Scientist: How can a nanobody cover exposed hydrophobic side chains on a helical surface while accommodating the charges around them? The target is Mini-ribonuclease 3 from Mesoaciditogaceae.

Target: MKALGIEFKKDLREISTKDLAYIGDAVFELHCRLRFSFNNKIVKDHVNAKAQADFFDLIETFLDEDERDVAMRGRNLKSPRSKDPYYRKATALESVIGYLFLCGNERRLEELLSIFEDG

Starting nanobody: QVKLEESGGGSVQTGGSLRLTCAASGRTSGIKIMGWFRQAPGKEREFVSGIMWSDGRTGYADSVKGRFTISRDNAKNTVDLQMNSLKPEDTAIYYCAANAWSSSTEYYGPKLYWGQGTQVTVSS

Predicted starting complex, target first:
Amino acid sequence: MKALGIEFKKDLREISTKDLAYIGDAVFELHCRLRFSFNNKIVKDHVNAKAQADFFDLIETFLDEDERDVAMRGRNLKSPRSKDPYYRKATALESVIGYLFLCGNERRLEELLSIFEDG
Amino acid sequence: QVKLEESGGGSVQTGGSLRLTCAASGRTSGIKIMGWFRQAPGKEREFVSGIMWSDGRTGYADSVKGRFTISRDNAKNTVDLQMNSLKPEDTAIYYCAANAWSSSTEYYGPKLYWGQGTQVTVSS
């Protein structure tokens, strides 16, 4: 995988679910920043855990087998914030986004991210 | 923005059927997914069924698979939920939901919109 001039060569089997979510958070924020013309208020409104949890609920049953497995692992990550009812679902979404980004499945990643697009 | 209006709720006996309709109006061009959630008294809201606007692909919660069918009518901007073989545990307020774009001064961007809800009651 090559992004921003940086070649990423780690085997996906070596990447923890925590790191998938970490990458997915960055990818999702980059998408929002570019989509919303660098409006920080709008970006913050869309990357927050509540918004992500609501969208995860809506798309969850449309995930394929591999994506669902990744989402379940992300949802089950141990965290000081596991008591936040939205945090676990937001982490599940970010894990799927990170997974798709790192495996190079651009078509599927664009499909899911298009939910956050106007028209 | 987008307004969602549910109809078709009511009371039926166990084993009965109901058909819910959700009509979307306003700025509907950005809708990607529409679906149904439900909330029983004292319980959290739960996903029931959804439909992808682009290709018509459907999804269902395990508890309703085989009994409920979601469908859409592109010409009318409506989504229907046909509920068959109803059980007392299906009793809930059913909410239509859709993702859509908001251009308001309070919120600009994609947003999840909710209807007012319609009561479904299934008696023994």

Colleague: Every structure and binding effect here is computed rather than measured. Numbering runs sequentially along each chain, without an antibody scheme. Each mutant is compared with the template, the best design so far.

Scientist: Does I to L at position 33 help or hurt?

Colleague: It hurts predicted binding. In CDR1, I33 rests against the target's L58, F62 and I115. Leucine is similarly hydrophobic but yields no reliable pose, suggesting that shape matters.

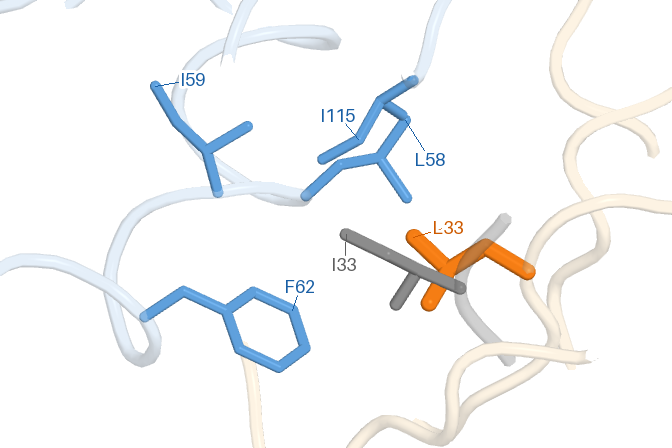
I to L at position 33 near target L58, F62 and I115, with the old side chain gray, the new orange and target residues blue. In every panel, a dashed line is a polar contact in that particular model; the discussion ignores those that don't recur across predictions.

Scientist: How does predicted affinity change with L to F at position 112?

Colleague: It falls. This CDR3 leucine lies against target D54 and L58. The mutant cannot be placed confidently, and perhaps a rigid ring fits poorly there.

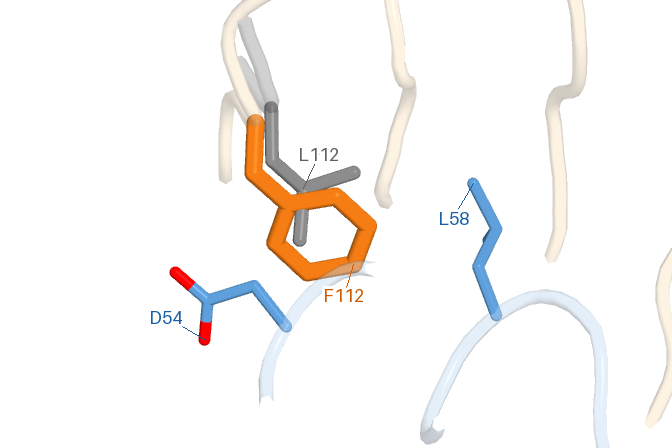
L to F at position 112, beside target D54 and L58.

Scientist: A mutant with I to W at position 33, I to Y at 51 and P to I at 110 binds about as well as the template. True or false?

Colleague: False; it is predicted to bind far worse. Binder I33 meets the hydrophobic patch, I51 in CDR2 grazes target F62, and P110 in CDR3 contacts target F36, H46 and F116. No dependable pose emerges, and no single mutation can be blamed.

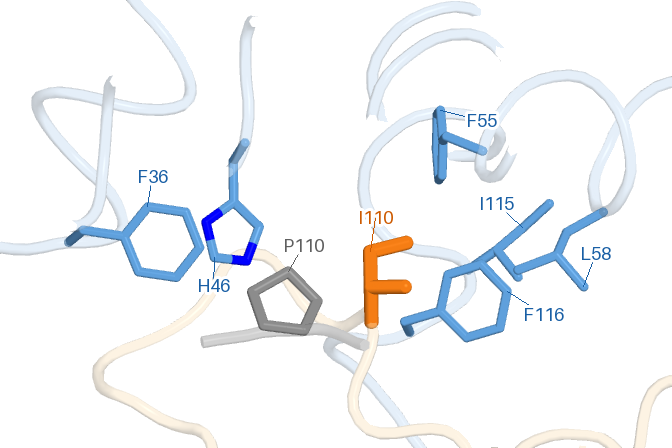
P to I at position 110, near target F36, H46 and F116.

Scientist: What is expected from P to N at position 110?

Colleague: Binding is likely impaired. Besides packing, the proline makes a backbone hydrogen bond to target H46. Asparagine's placement is uncertain, but the loop may miss proline's rigid, nonpolar ring.

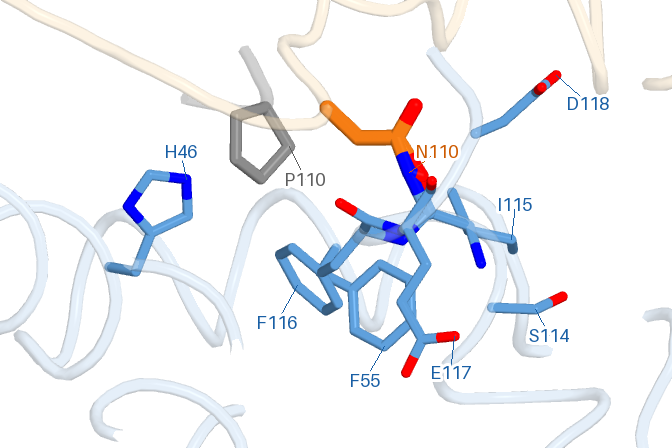
P to N at position 110, near target H46, F55 and F116.

Scientist: Assume K to V at position 111. Is binding predicted to drop?

Colleague: No, it is predicted to rise greatly, and this becomes the template. Either CDR3 residue only brushes target F55, so local contacts don't explain it. The pose shifts: binder K32 gains packing against target E110 and E111 and a salt bridge to E110. Binder I33 leaves target I115, F47 leaves target T61, and R57 loses its salt bridge to target E111. Valine may favor a different seating of the loop.

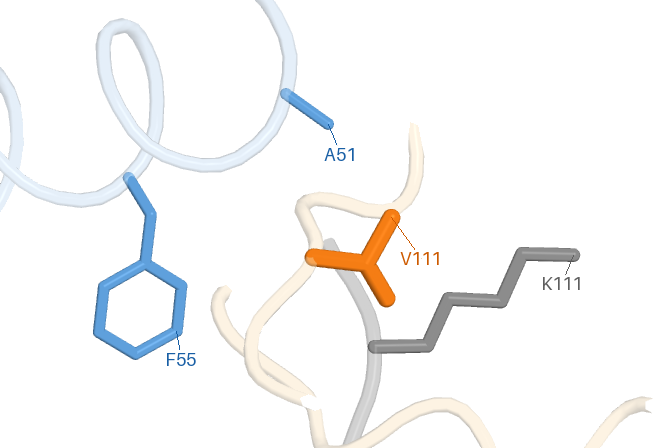
K to V at position 111 near target A51 and F55, with the old binder laid onto the new pose.

Scientist: Does L to Y at position 112 help or hurt?

Colleague: It hurts badly in the prediction. The leucine now nestles against target D54, F55 and L58. Tyrosine gives no trustworthy pose, again suggesting that a ring fits poorly.

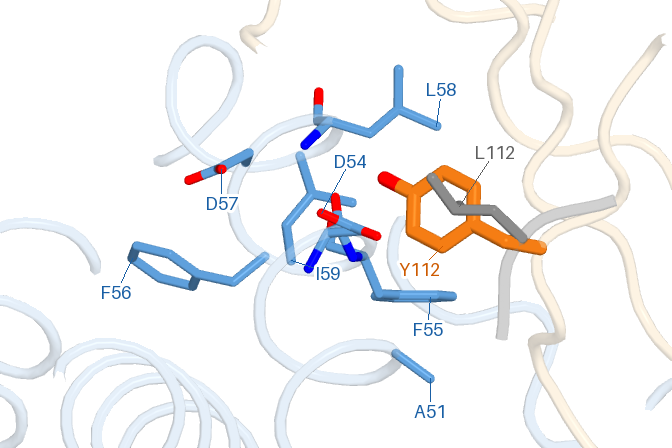
L to Y at position 112, overlaid on the earlier pose near target D54, F55 and L58.

Scientist: Describe the change in predicted affinity from G to R at position 30.

Colleague: It holds steady, so glycine stays. This CDR1 position keeps its backbone hydrogen bond to target S114, and arginine adds salt bridges to target E117 and D118. The cost of desolvating and ordering those charges may cancel the benefit.

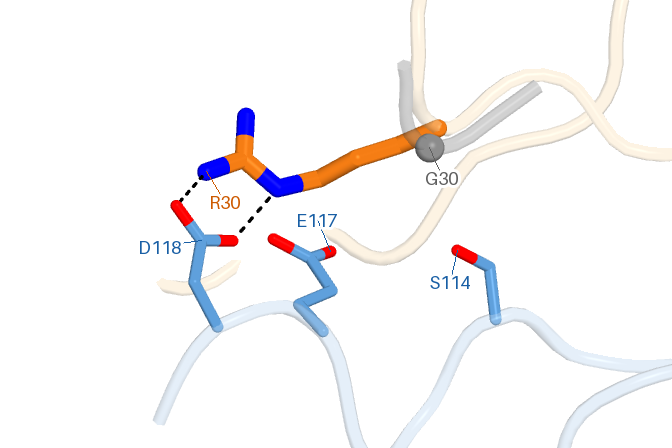
G to R at position 30, with target S114, E117 and D118.

Scientist: Y to I at position 108 leaves binding about equal. True or false?

Colleague: False; modelled binding is far worse. This CDR3 tyrosine hydrogen-bonds to target H31 and lies against H31, C32, R35 and F36. Isoleucine, lacking both ring and hydroxyl, merely skims target I42.

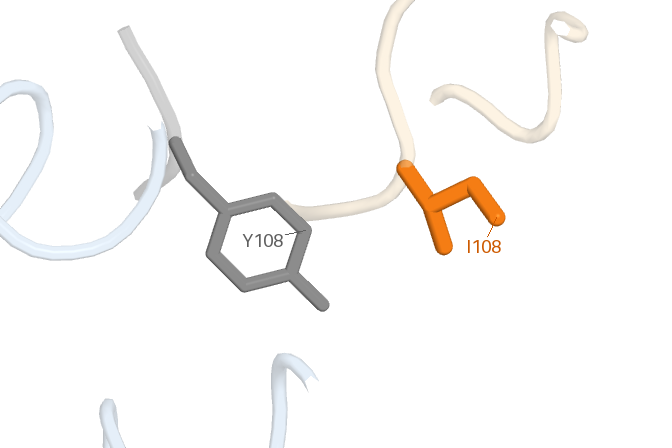
Y to I at position 108, with the old binder laid onto the new pose.

Scientist: What is the expected outcome of K to R at position 32?

Colleague: Binding is likely much impaired. The CDR1 lysine fits against target E110, E111 and S114, pairing its charge with E110. Arginine keeps the charge but has no reliable pose, so geometry probably matters too.

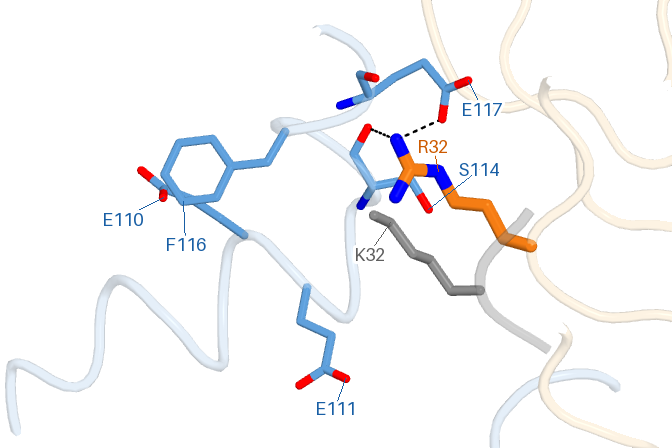
K to R at position 32, near target E110, E111 and S114.

Scientist: Suppose we introduce T to L at position 58, S to F at 103 and Y to A at 107. Does predicted binding drop?

Colleague: No, it is predicted to rise, and all three enter the template. Position 58 in CDR2 still hardly reaches target F62. In CDR3, position 103 trades a hydrogen bond to target R35 for packing against R35, E117 and D118, while 107 gives up its contact with target N48. Binder T105 also gains packing against target I42 and a backbone hydrogen bond with target K44. Broader coverage or a resettled loop could be responsible, but no mutation is isolated.

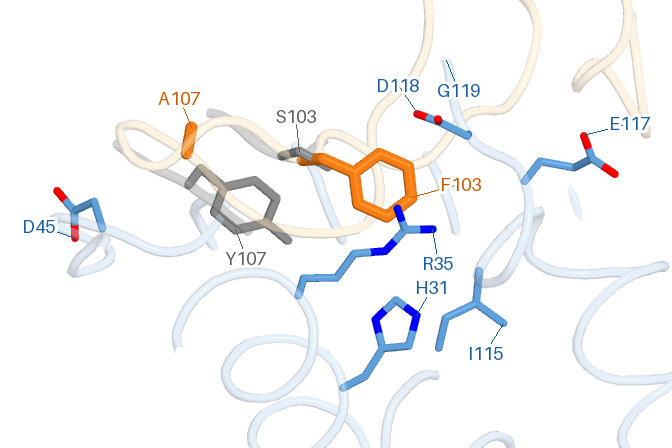
S to F at position 103 and Y to A at 107, with target R35, D45, E117 and D118.

Scientist: Together, do K to W at position 32, G to P at 59 and Y to D at 113 help or hurt?

Colleague: They hurt predicted binding severely, leaving no credible pose. Tryptophan cannot keep the salt bridge to target E110. Binder G59 in CDR2 and Y113 in CDR3 scarcely meet the target, though replacing them could disturb the nanobody's own structure.

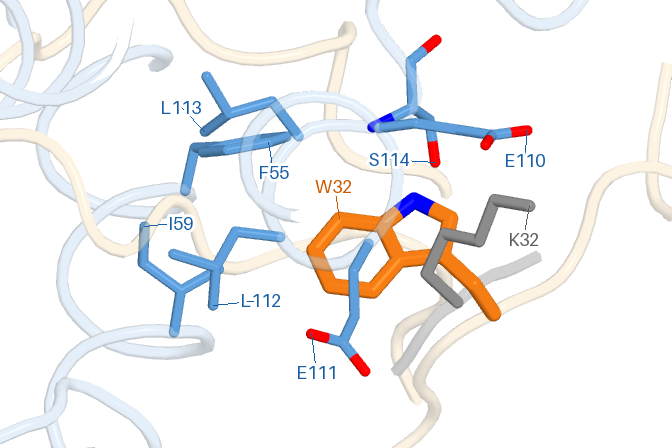
K to W at position 32, overlaid on the earlier pose near target E110, E111 and S114.

Scientist: What happens to predicted affinity with A to H at position 107?

Colleague: It falls sharply. Alanine lightly touches target D45, H46 and V47, whereas histidine grazes I42. Binder G30, F103 and T105 lose contacts with target S114, E117 and K41, respectively, suggesting a wider rearrangement.

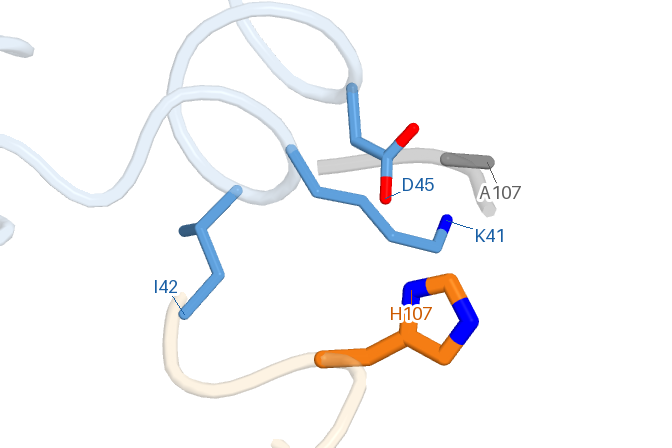
A to H at position 107 near target K41, I42 and D45, with the old binder laid onto the new pose.

Scientist: With L to N at position 112, mutant and template bind about equally. True or false?

Colleague: False; computed binding is far weaker, and the pose is uncertain. Asparagine is near leucine's size but polar, so it probably cannot replace the packing against target D54, F55 and L58.

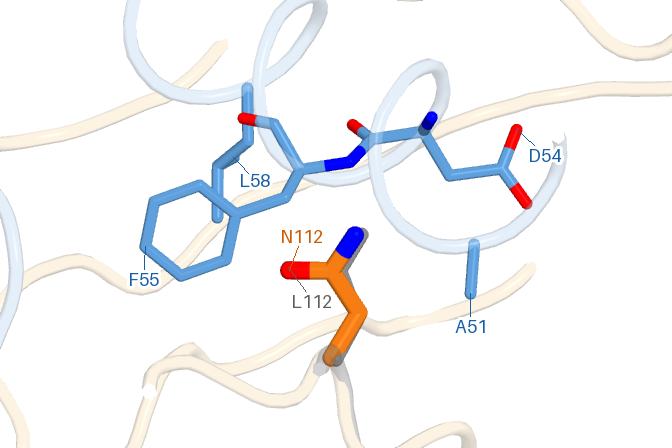
L to N at position 112, overlaid on the earlier pose near target D54, F55 and L58.

Scientist: Give the expected outcome of G to L at position 59, Y to W at 108 and G to F at 109.

Colleague: Binding is likely far poorer, with no dependable pose. Binder Y108 now sits among target F28, H31, C32 and F36, its backbone hydrogen-bonding with target D45 and V47. Both glycines make little contact. Added bulk may disrupt that arrangement, though the mutations' effects cannot be separated.

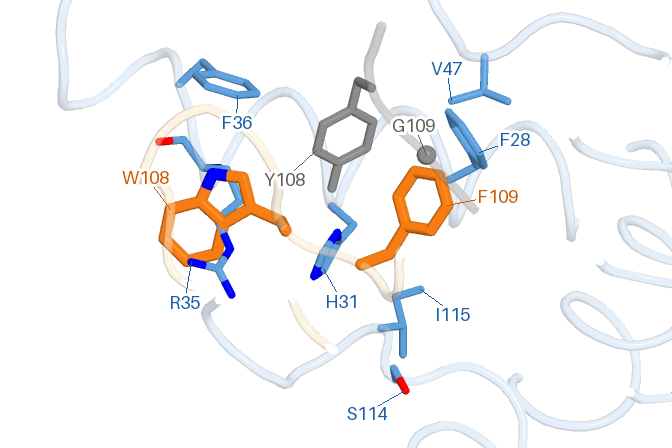
Y to W at position 108 and G to F at 109, overlaid on the earlier pose near target F28, H31, F36 and V47.

Scientist: Assume I to F at position 51, Y to S at 108 and G to S at 109. Is binding predicted to drop?

Colleague: Yes, a steep drop is predicted, and placement is unreliable. Losing the tyrosine's packing is a plausible cause, but the other mutations may contribute.

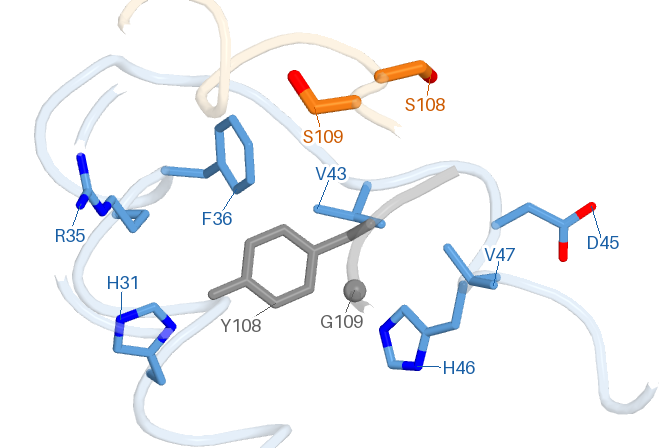
Y to S at position 108 and G to S at 109, overlaid on the earlier pose near target H31, F36 and V47.

Scientist: Do S to G at position 29, I to L at 51 and G to R at 109 help or hurt?

Colleague: They greatly hurt predicted binding, with no convincing pose. Binder S29 in CDR1, I51 and G109 all make only glancing contact, so lost contacts don't explain it. Glycine at 109 may permit a backbone turn, but it is never mutated alone.

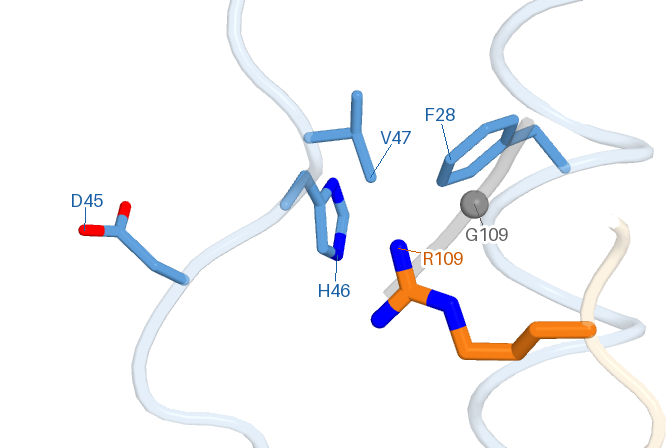
G to R at position 109, overlaid on the earlier pose near target F28, D45, H46 and V47.

Scientist: Which design is best overall?

Colleague: The one carrying K to V at position 111, T to L at 58, S to F at 103 and Y to A at 107. Its interface is confidently modelled, and it is predicted to bind far better than the start.

Final nanobody: QVKLEESGGGSVQTGGSLRLTCAASGRTSGIKIMGWFRQAPGKEREFVSGIMWSDGRLGYADSVKGRFTISRDNAKNTVDLQMNSLKPEDTAIYYCAANAWSFSTEAYGPVLYWGQGTQVTVSS

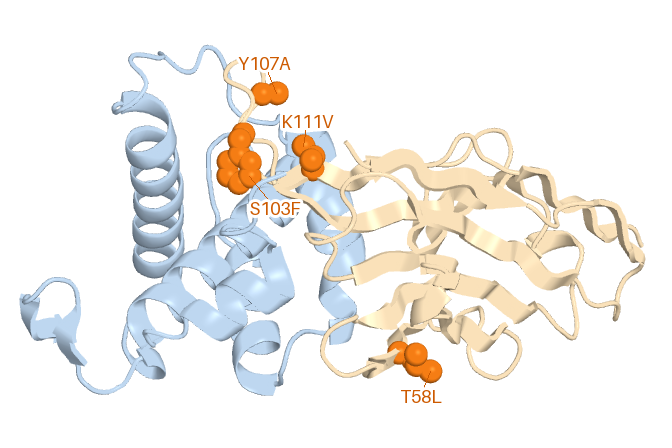
The final complex, with the target pale blue, the binder pale orange and side chains that differ from the start as orange spheres.

Scientist: What does this target want from a binder?

Colleague: The predictions favor closely fitted aliphatic side chains on its hydrophobic helix: isoleucine at 33 against target L58, I59 and F62, and leucine at 112 against target F55 and L58. Framework F37 and F47 add aromatic cover, while lysine at 32 pairs with target E110.

In CDR3, they favor tyrosine at 108 for packing and hydrogen bonding around target H31, proline at 110 against target F28 and F55, and valine at 111, which ends up against target V47. Phenylalanine at 103, alanine at 107 and leucine at 58 are favored as a group.

They argue against aromatic rings or asparagine at 112, histidine at 107, isoleucine at 108 and, less certainly, replacing glycine at 109. Even conservative swaps at 32 and 33 weaken predicted binding, and extra salt bridges from position 30 bring no predicted gain.